User: What surface does this antibody Fv cover on its target, Probable head completion protein 1?

Target: MIFSQVTLQVEKTVKKKNGAEDNVIKPITLPAVKQRISQSRLDEFSMIGLGKNVRYELNGIGEMEDLIFNYFLDEKGETFKRTTWERNPKNNKMILEGLVSNGI

Starting Fv: VH: QITLKESGPTLVKPTQTLTLTCTVSGFSLTKYAVHWIRQPPGKALEWLGVIYGDGYKYYNAAFMSRLTITKDNSKNQVVLTMNNMDPVDTATYYCARQKNLFIPFAYWGQGTLVTVSS VL: DIQMTQSPSSLSASVGDRVTITCKASQDIVSNLAWYQQKPGKAPKLLIYDANQRFTGVPDRFSGSGYGTDFTFTISSLQPEDIATYFCQQDYKLPWTFGQGTKLEIK

Expert: It covers mostly strands, centred on target Lys26 to Val33, with Gln5 alongside and the loop residues Asn59 and Glu75 also in reach. Numbering is sequential along each chain. Every structure and binding outcome here is computed, not measured.

User: What does VL Lys93 to Asn do?

Expert: Computed binding goes down. The lysine hydrogen-bonds to the backbone of target Glu75, which asparagine may be too short to reach, though the mutant cannot be placed reliably. The start remains the incumbent, the best design so far and the base for new edits.

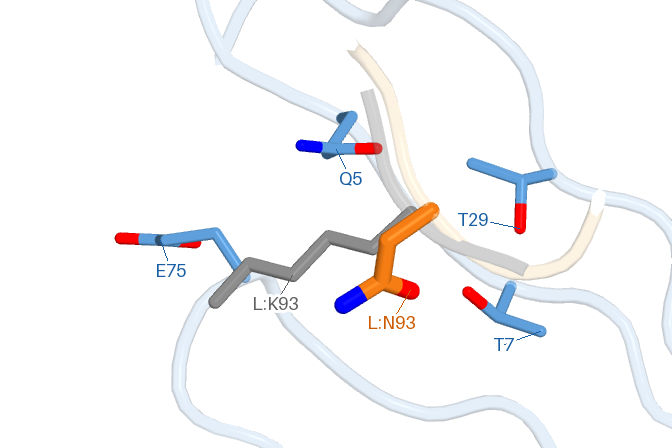
VL Lys93 to Asn near target Gln5 and Glu75, with the old side chain gray, the new orange and target residues blue. In every panel, a dashed line is a polar contact in that particular model; only those that persist from model to model count as bonds in the text.

User: VL Asn32 to Ser with VL Tyr92 to Asn?

Expert: Computed binding drops sharply. VL Asn32 hydrogen-bonds to target Lys26 and the Pro27 backbone, while VL Tyr92 rests against that proline. Smaller side chains plausibly loosen this grip, but the mutant's pose is uncertain.

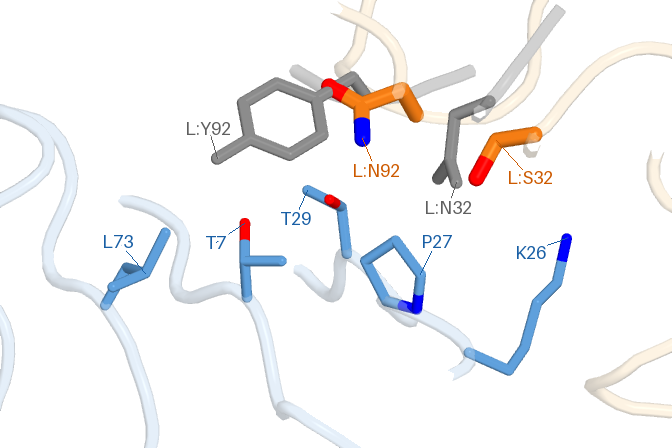
VL Asn32 to Ser and Tyr92 to Asn, near target Lys26, Pro27 and Thr29.

User: VH Tyr58 to Phe with VL Val30 to Ser?

Expert: Computed binding goes far down. In the incumbent, VH Tyr58 hydrogen-bonds to target Gln5 and touches Pro31, and VL Val30 meets target Pro27. With no dependable model of the mutant, either edit could be responsible.

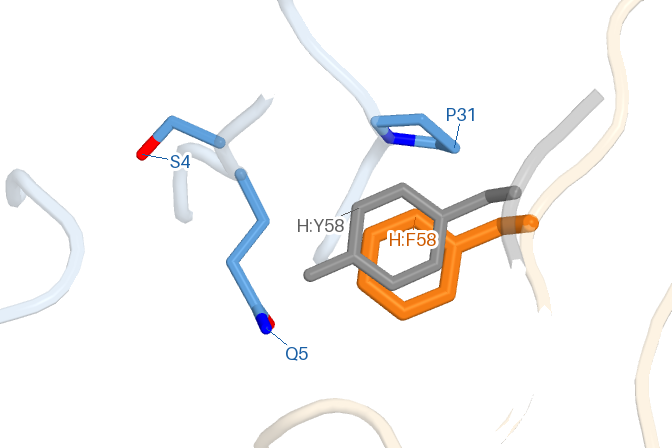
VH Tyr58 to Phe beside target Gln5 and Pro31.

User: How about VL Lys93 to Gln?

Expert: Computed binding falls, and no clear pose emerges. Glutamine is longer than asparagine but also neutral, so lysine's charge may matter near target Glu75, along with its reach.

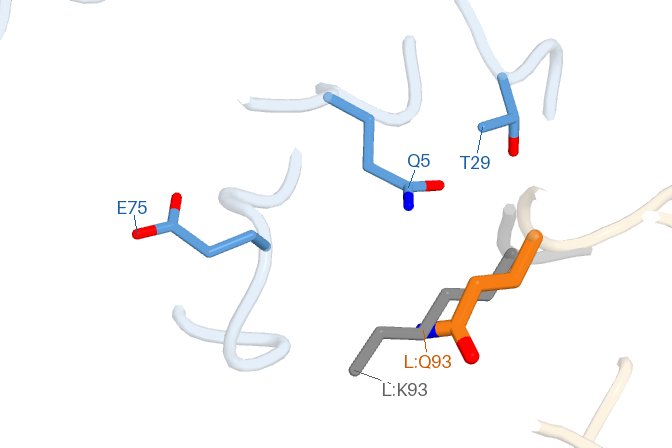
VL Lys93 to Gln near target Gln5 and Glu75.

User: And VL Leu94 to Phe?

Expert: Computed binding goes up greatly, making this mutant the incumbent. Phenylalanine keeps the backbone hydrogen bond to target Gln5 and the packing against Gln5, Thr29 and Pro31, and adds Leu30. The ring probably fills this patch better, outweighing the loss of VH Tyr58's hydrogen bond to target Gln5.

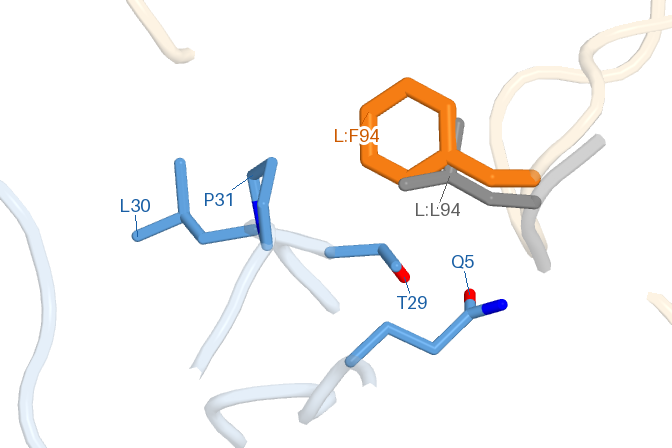
VL Leu94 to Phe among target Gln5, Thr29, Leu30 and Pro31.

User: VH Gly53 to Phe with VL Lys93 to Leu?

Expert: Computed binding goes down. The new ring lies against target Gly60 and Ile61, but leucine only grazes the target and loses the hydrogen bond to its Glu75. That loss may outweigh the added packing.

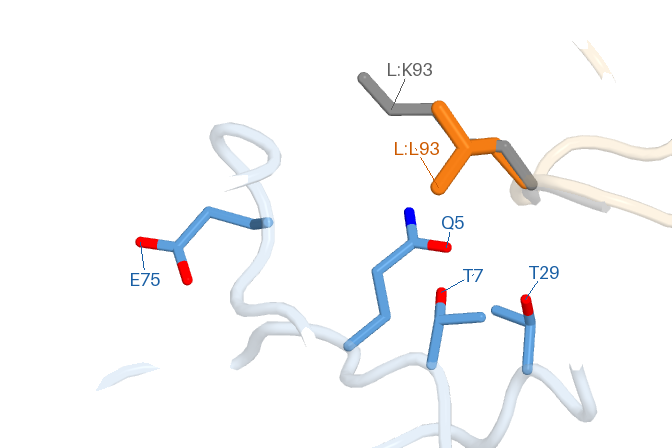
VL Lys93 to Leu near target Gln5, Thr7 and Glu75.

User: VH Phe102 to Arg with VL Phe94 to Leu?

Expert: Computed binding falls steeply, leaving no trustworthy pose. The VL edit undoes the earlier gain. VH Phe102 lies across target Val10, Lys12, Lys26 and Ile28, where arginine would presumably suit neither the nonpolar residues nor the lysines.

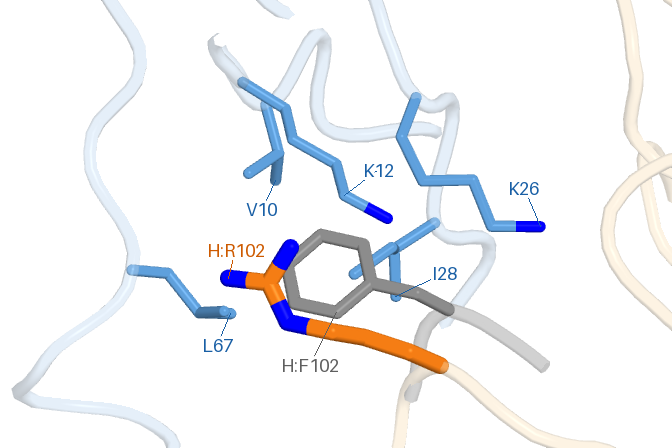
VH Phe102 to Arg among target Val10, Lys12, Lys26 and Ile28.

User: VH Asp54 to Asn with VL Lys93 to His?

Expert: The pair lowers computed binding. Asparagine gains a hydrogen bond to target Asn59, and histidine trades the bond to target Glu75 for one to Gln5. These contacts do not readily explain the decline.

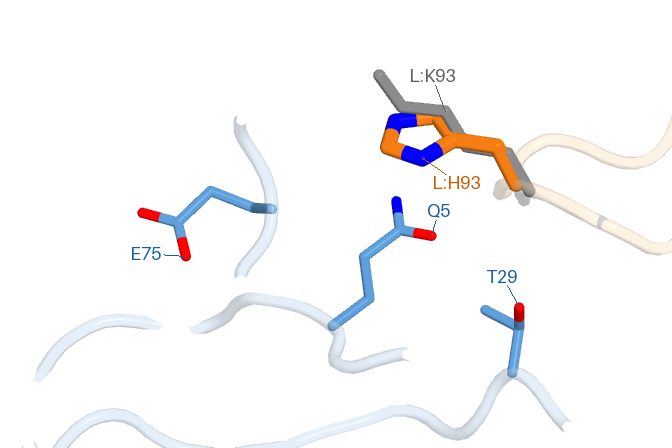
VL Lys93 to His near target Gln5 and Glu75.

User: VH Tyr58 to Leu with VL Tyr92 to Phe?

Expert: Computed binding goes down a long way. Both positions keep their contacts, with leucine adding target Phe3 and phenylalanine adding target Thr7 and Leu73. However, VL Asn32 loses its hydrogen bond to target Lys26, which may contribute.

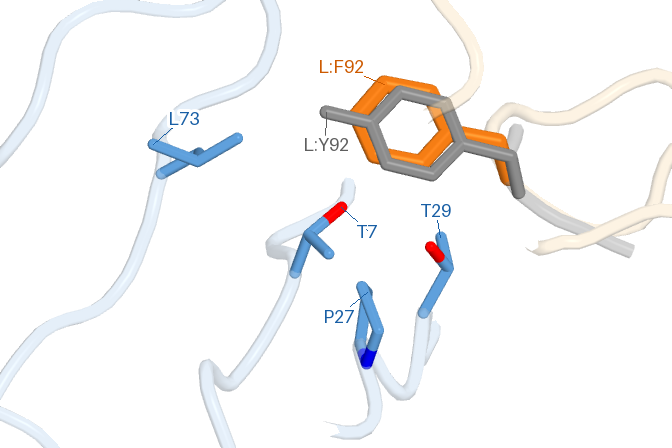
VL Tyr92 to Phe near target Thr7, Pro27 and Leu73.

User: VH Lys31 to Phe with VH Tyr56 to Phe?

Expert: Computed binding rises, and both edits join the incumbent. VH Phe31 packs against target Ile61 and Gly62, where lysine only brushes Ile61. VH Phe56 keeps target Pro31 and Val33 and exchanges Asn59 for Phe3, while VH Asp54 gains a salt bridge to target Lys93. Better nonpolar coverage may help, but neither edit is tested alone.

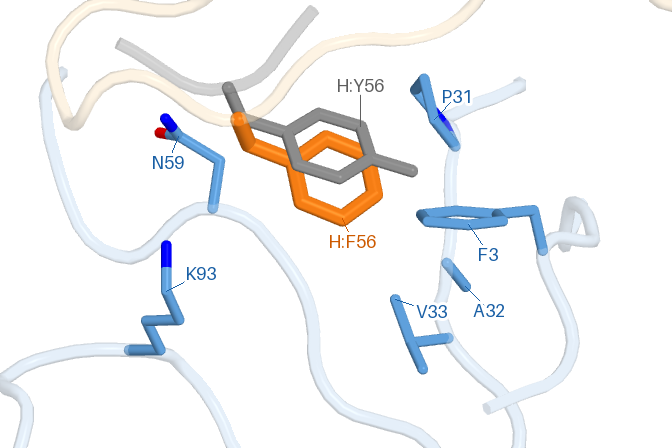
VH Tyr56 to Phe near target Phe3, Pro31, Val33 and Asn59.

User: VH Phe56 to Tyr with VL Tyr92 to Phe?

Expert: Computed binding holds about level, so the incumbent stays. The tyrosine gains contacts, including a hydrogen bond to target Glu57, and the phenylalanine adds target Leu73. Neighbouring contacts come and go, so a busier interface need not be a better one.

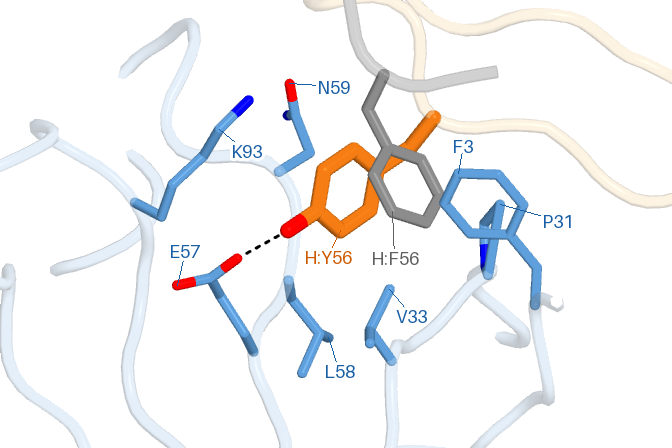
VH Phe56 to Tyr near target Val33, Glu57 and Leu58.

User: VH Lys57 to Met with VH Phe102 to Val?

Expert: Computed binding is essentially unchanged, and neither edit is kept. VH position 57 makes no lasting contact either way. Valine retains only target Lys26, but VH Leu101 picks up target Ile28, perhaps compensating.

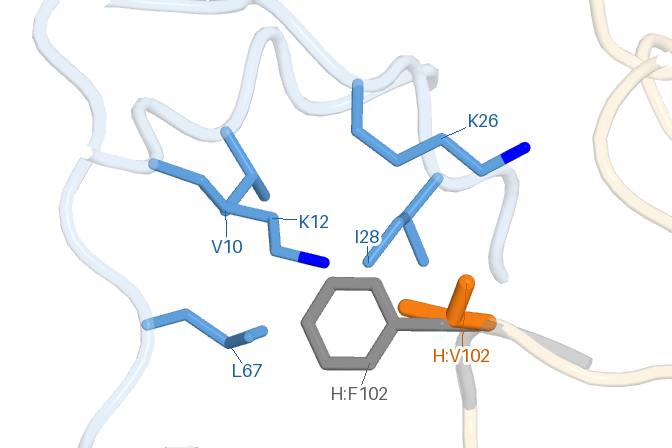
VH Phe102 to Val near target Val10, Lys26 and Ile28.

User: VL Asp50 to Arg with VL Asp91 to Arg?

Expert: Computed binding plunges. VL Asp50 forms a salt bridge with target Lys26, while VL Asp91 hardly reaches target Thr29. The mutant's placement is unresolved, but repulsion between arginine and that lysine is a likely cost.

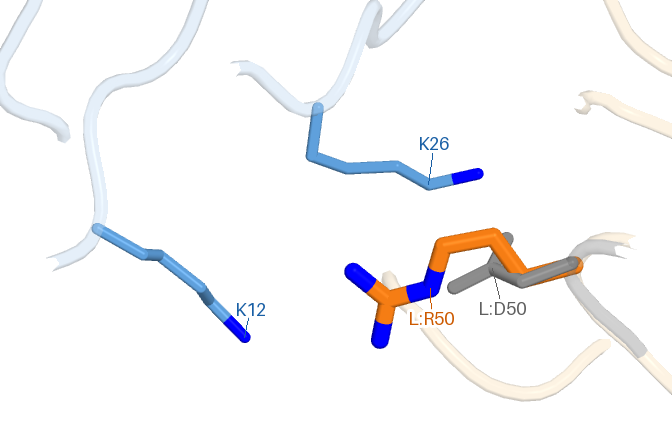
VL Asp50 to Arg, overlaid on the incumbent's pose, near target Lys12 and Lys26.

User: VL Val30 to Ser with VL Phe94 to Leu?

Expert: Computed binding goes down. Serine only skims target Pro27, where valine packs, and leucine gives up target Leu30. Both edits thin the nonpolar contact, which probably explains the decline.

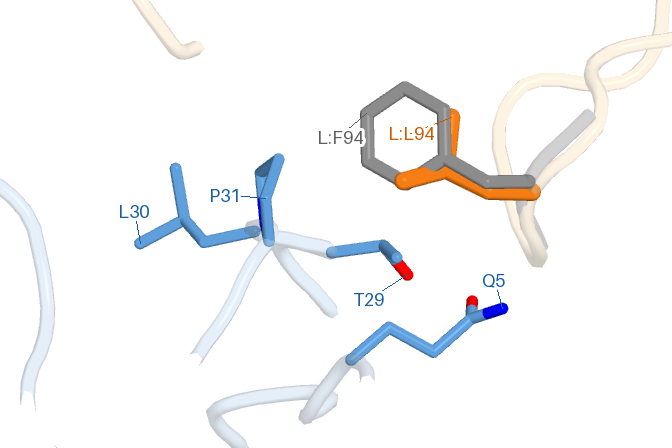
VL Phe94 to Leu among target Gln5, Leu30 and Pro31.

User: VH Tyr52 to Phe with VL Asn32 to Trp?

Expert: Computed binding drops heavily, and the Fv shifts. Tryptophan replaces the hydrogen bonds to target Lys26 and Pro27 with one to the Ile25 backbone, and VH Phe52 loses target Asn59. New VL salt bridges form, but VH Asp54's breaks. The bulky tryptophan may force a poorer fit.

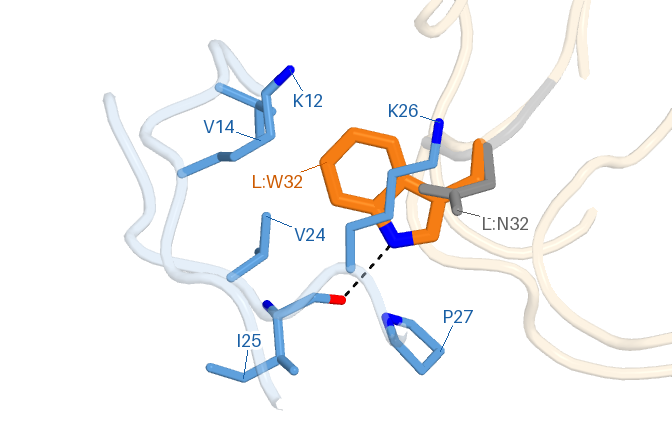
VL Asn32 to Trp near target Ile25, Lys26 and Pro27, with the incumbent overlaid on the mutant's pose.

User: What about VL Phe94 to Ser?

Expert: Computed binding goes down sharply, with no reliable pose. Serine is presumably too small and polar to replace the ring against target Gln5 and Thr29 to Pro31.

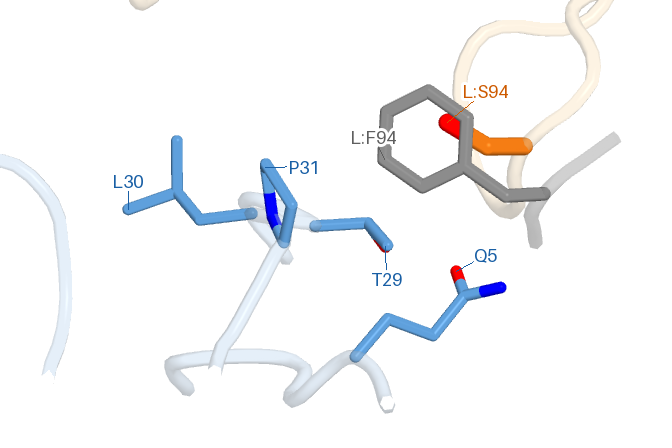
VL Phe94 to Ser among target Gln5, Thr29, Leu30 and Pro31.

User: VH Tyr52 to Asn with VH Asp54 to Gly?

Expert: Computed binding goes up, and this mutant becomes the incumbent. Asparagine keeps target Asn59 but leaves Pro31. Glycine gives up the salt bridge to target Lys93 and bonds to target Asn59 through its own backbone. VH Phe56 leaves target Pro31 and gains Glu57, Leu58 and Asn59, so the smaller pair may let the loop settle better.

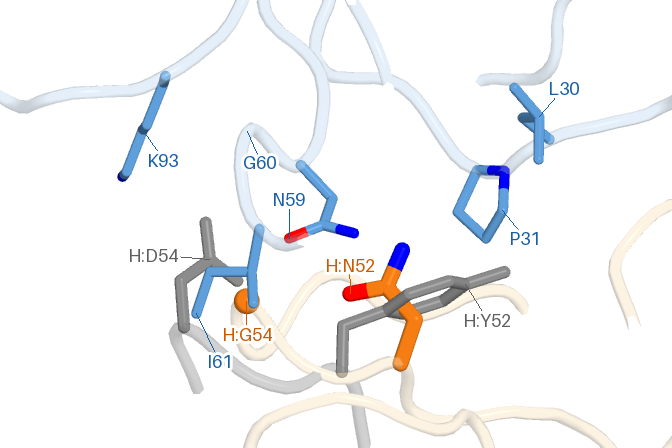
VH Tyr52 to Asn and Asp54 to Gly, near target Pro31, Asn59 and Lys93.

User: Which design is best overall?

Expert: This incumbent, whose computed binding is far above the start's. It carries VH Phe31, Asn52, Gly54 and Phe56, plus VL Phe94.

Its sequence: VH: QITLKESGPTLVKPTQTLTLTCTVSGFSLTFYAVHWIRQPPGKALEWLGVINGGGFKYYNAAFMSRLTITKDNSKNQVVLTMNNMDPVDTATYYCARQKNLFIPFAYWGQGTLVTVSS VL: DIQMTQSPSSLSASVGDRVTITCKASQDIVSNLAWYQQKPGKAPKLLIYDANQRFTGVPDRFSGSGYGTDFTFTISSLQPEDIATYFCQQDYKFPWTFGQGTKLEIK

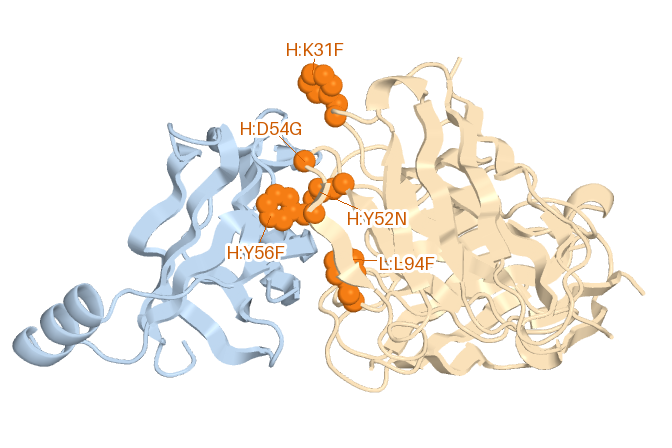
The final complex, target pale blue and binder pale orange, with side chains that differ from the start as orange spheres.

User: What does this target want from a binder?

Expert: Most clearly, the predictions favor an aromatic ring at VL 94 against target Thr29 to Pro31, and lysine at VL 93 reaching target Glu75. Single edits support both.

The rest relies on paired edits. Around target Lys26 and Pro27, the predictions favor nonpolar VL Val30, hydrogen-bonding VL Asn32, acidic VL Asp50 and a ring at VL 92. In VH, they favor Phe31 against target Ile61, small residues at 52 and 54 beside target Asn59, a ring at 56, tyrosine at 58 and a nonpolar residue at 102. They disfavor shrinking VL 94, adding bulk at VL 32, and pointing arginines toward target Lys12 and Lys26.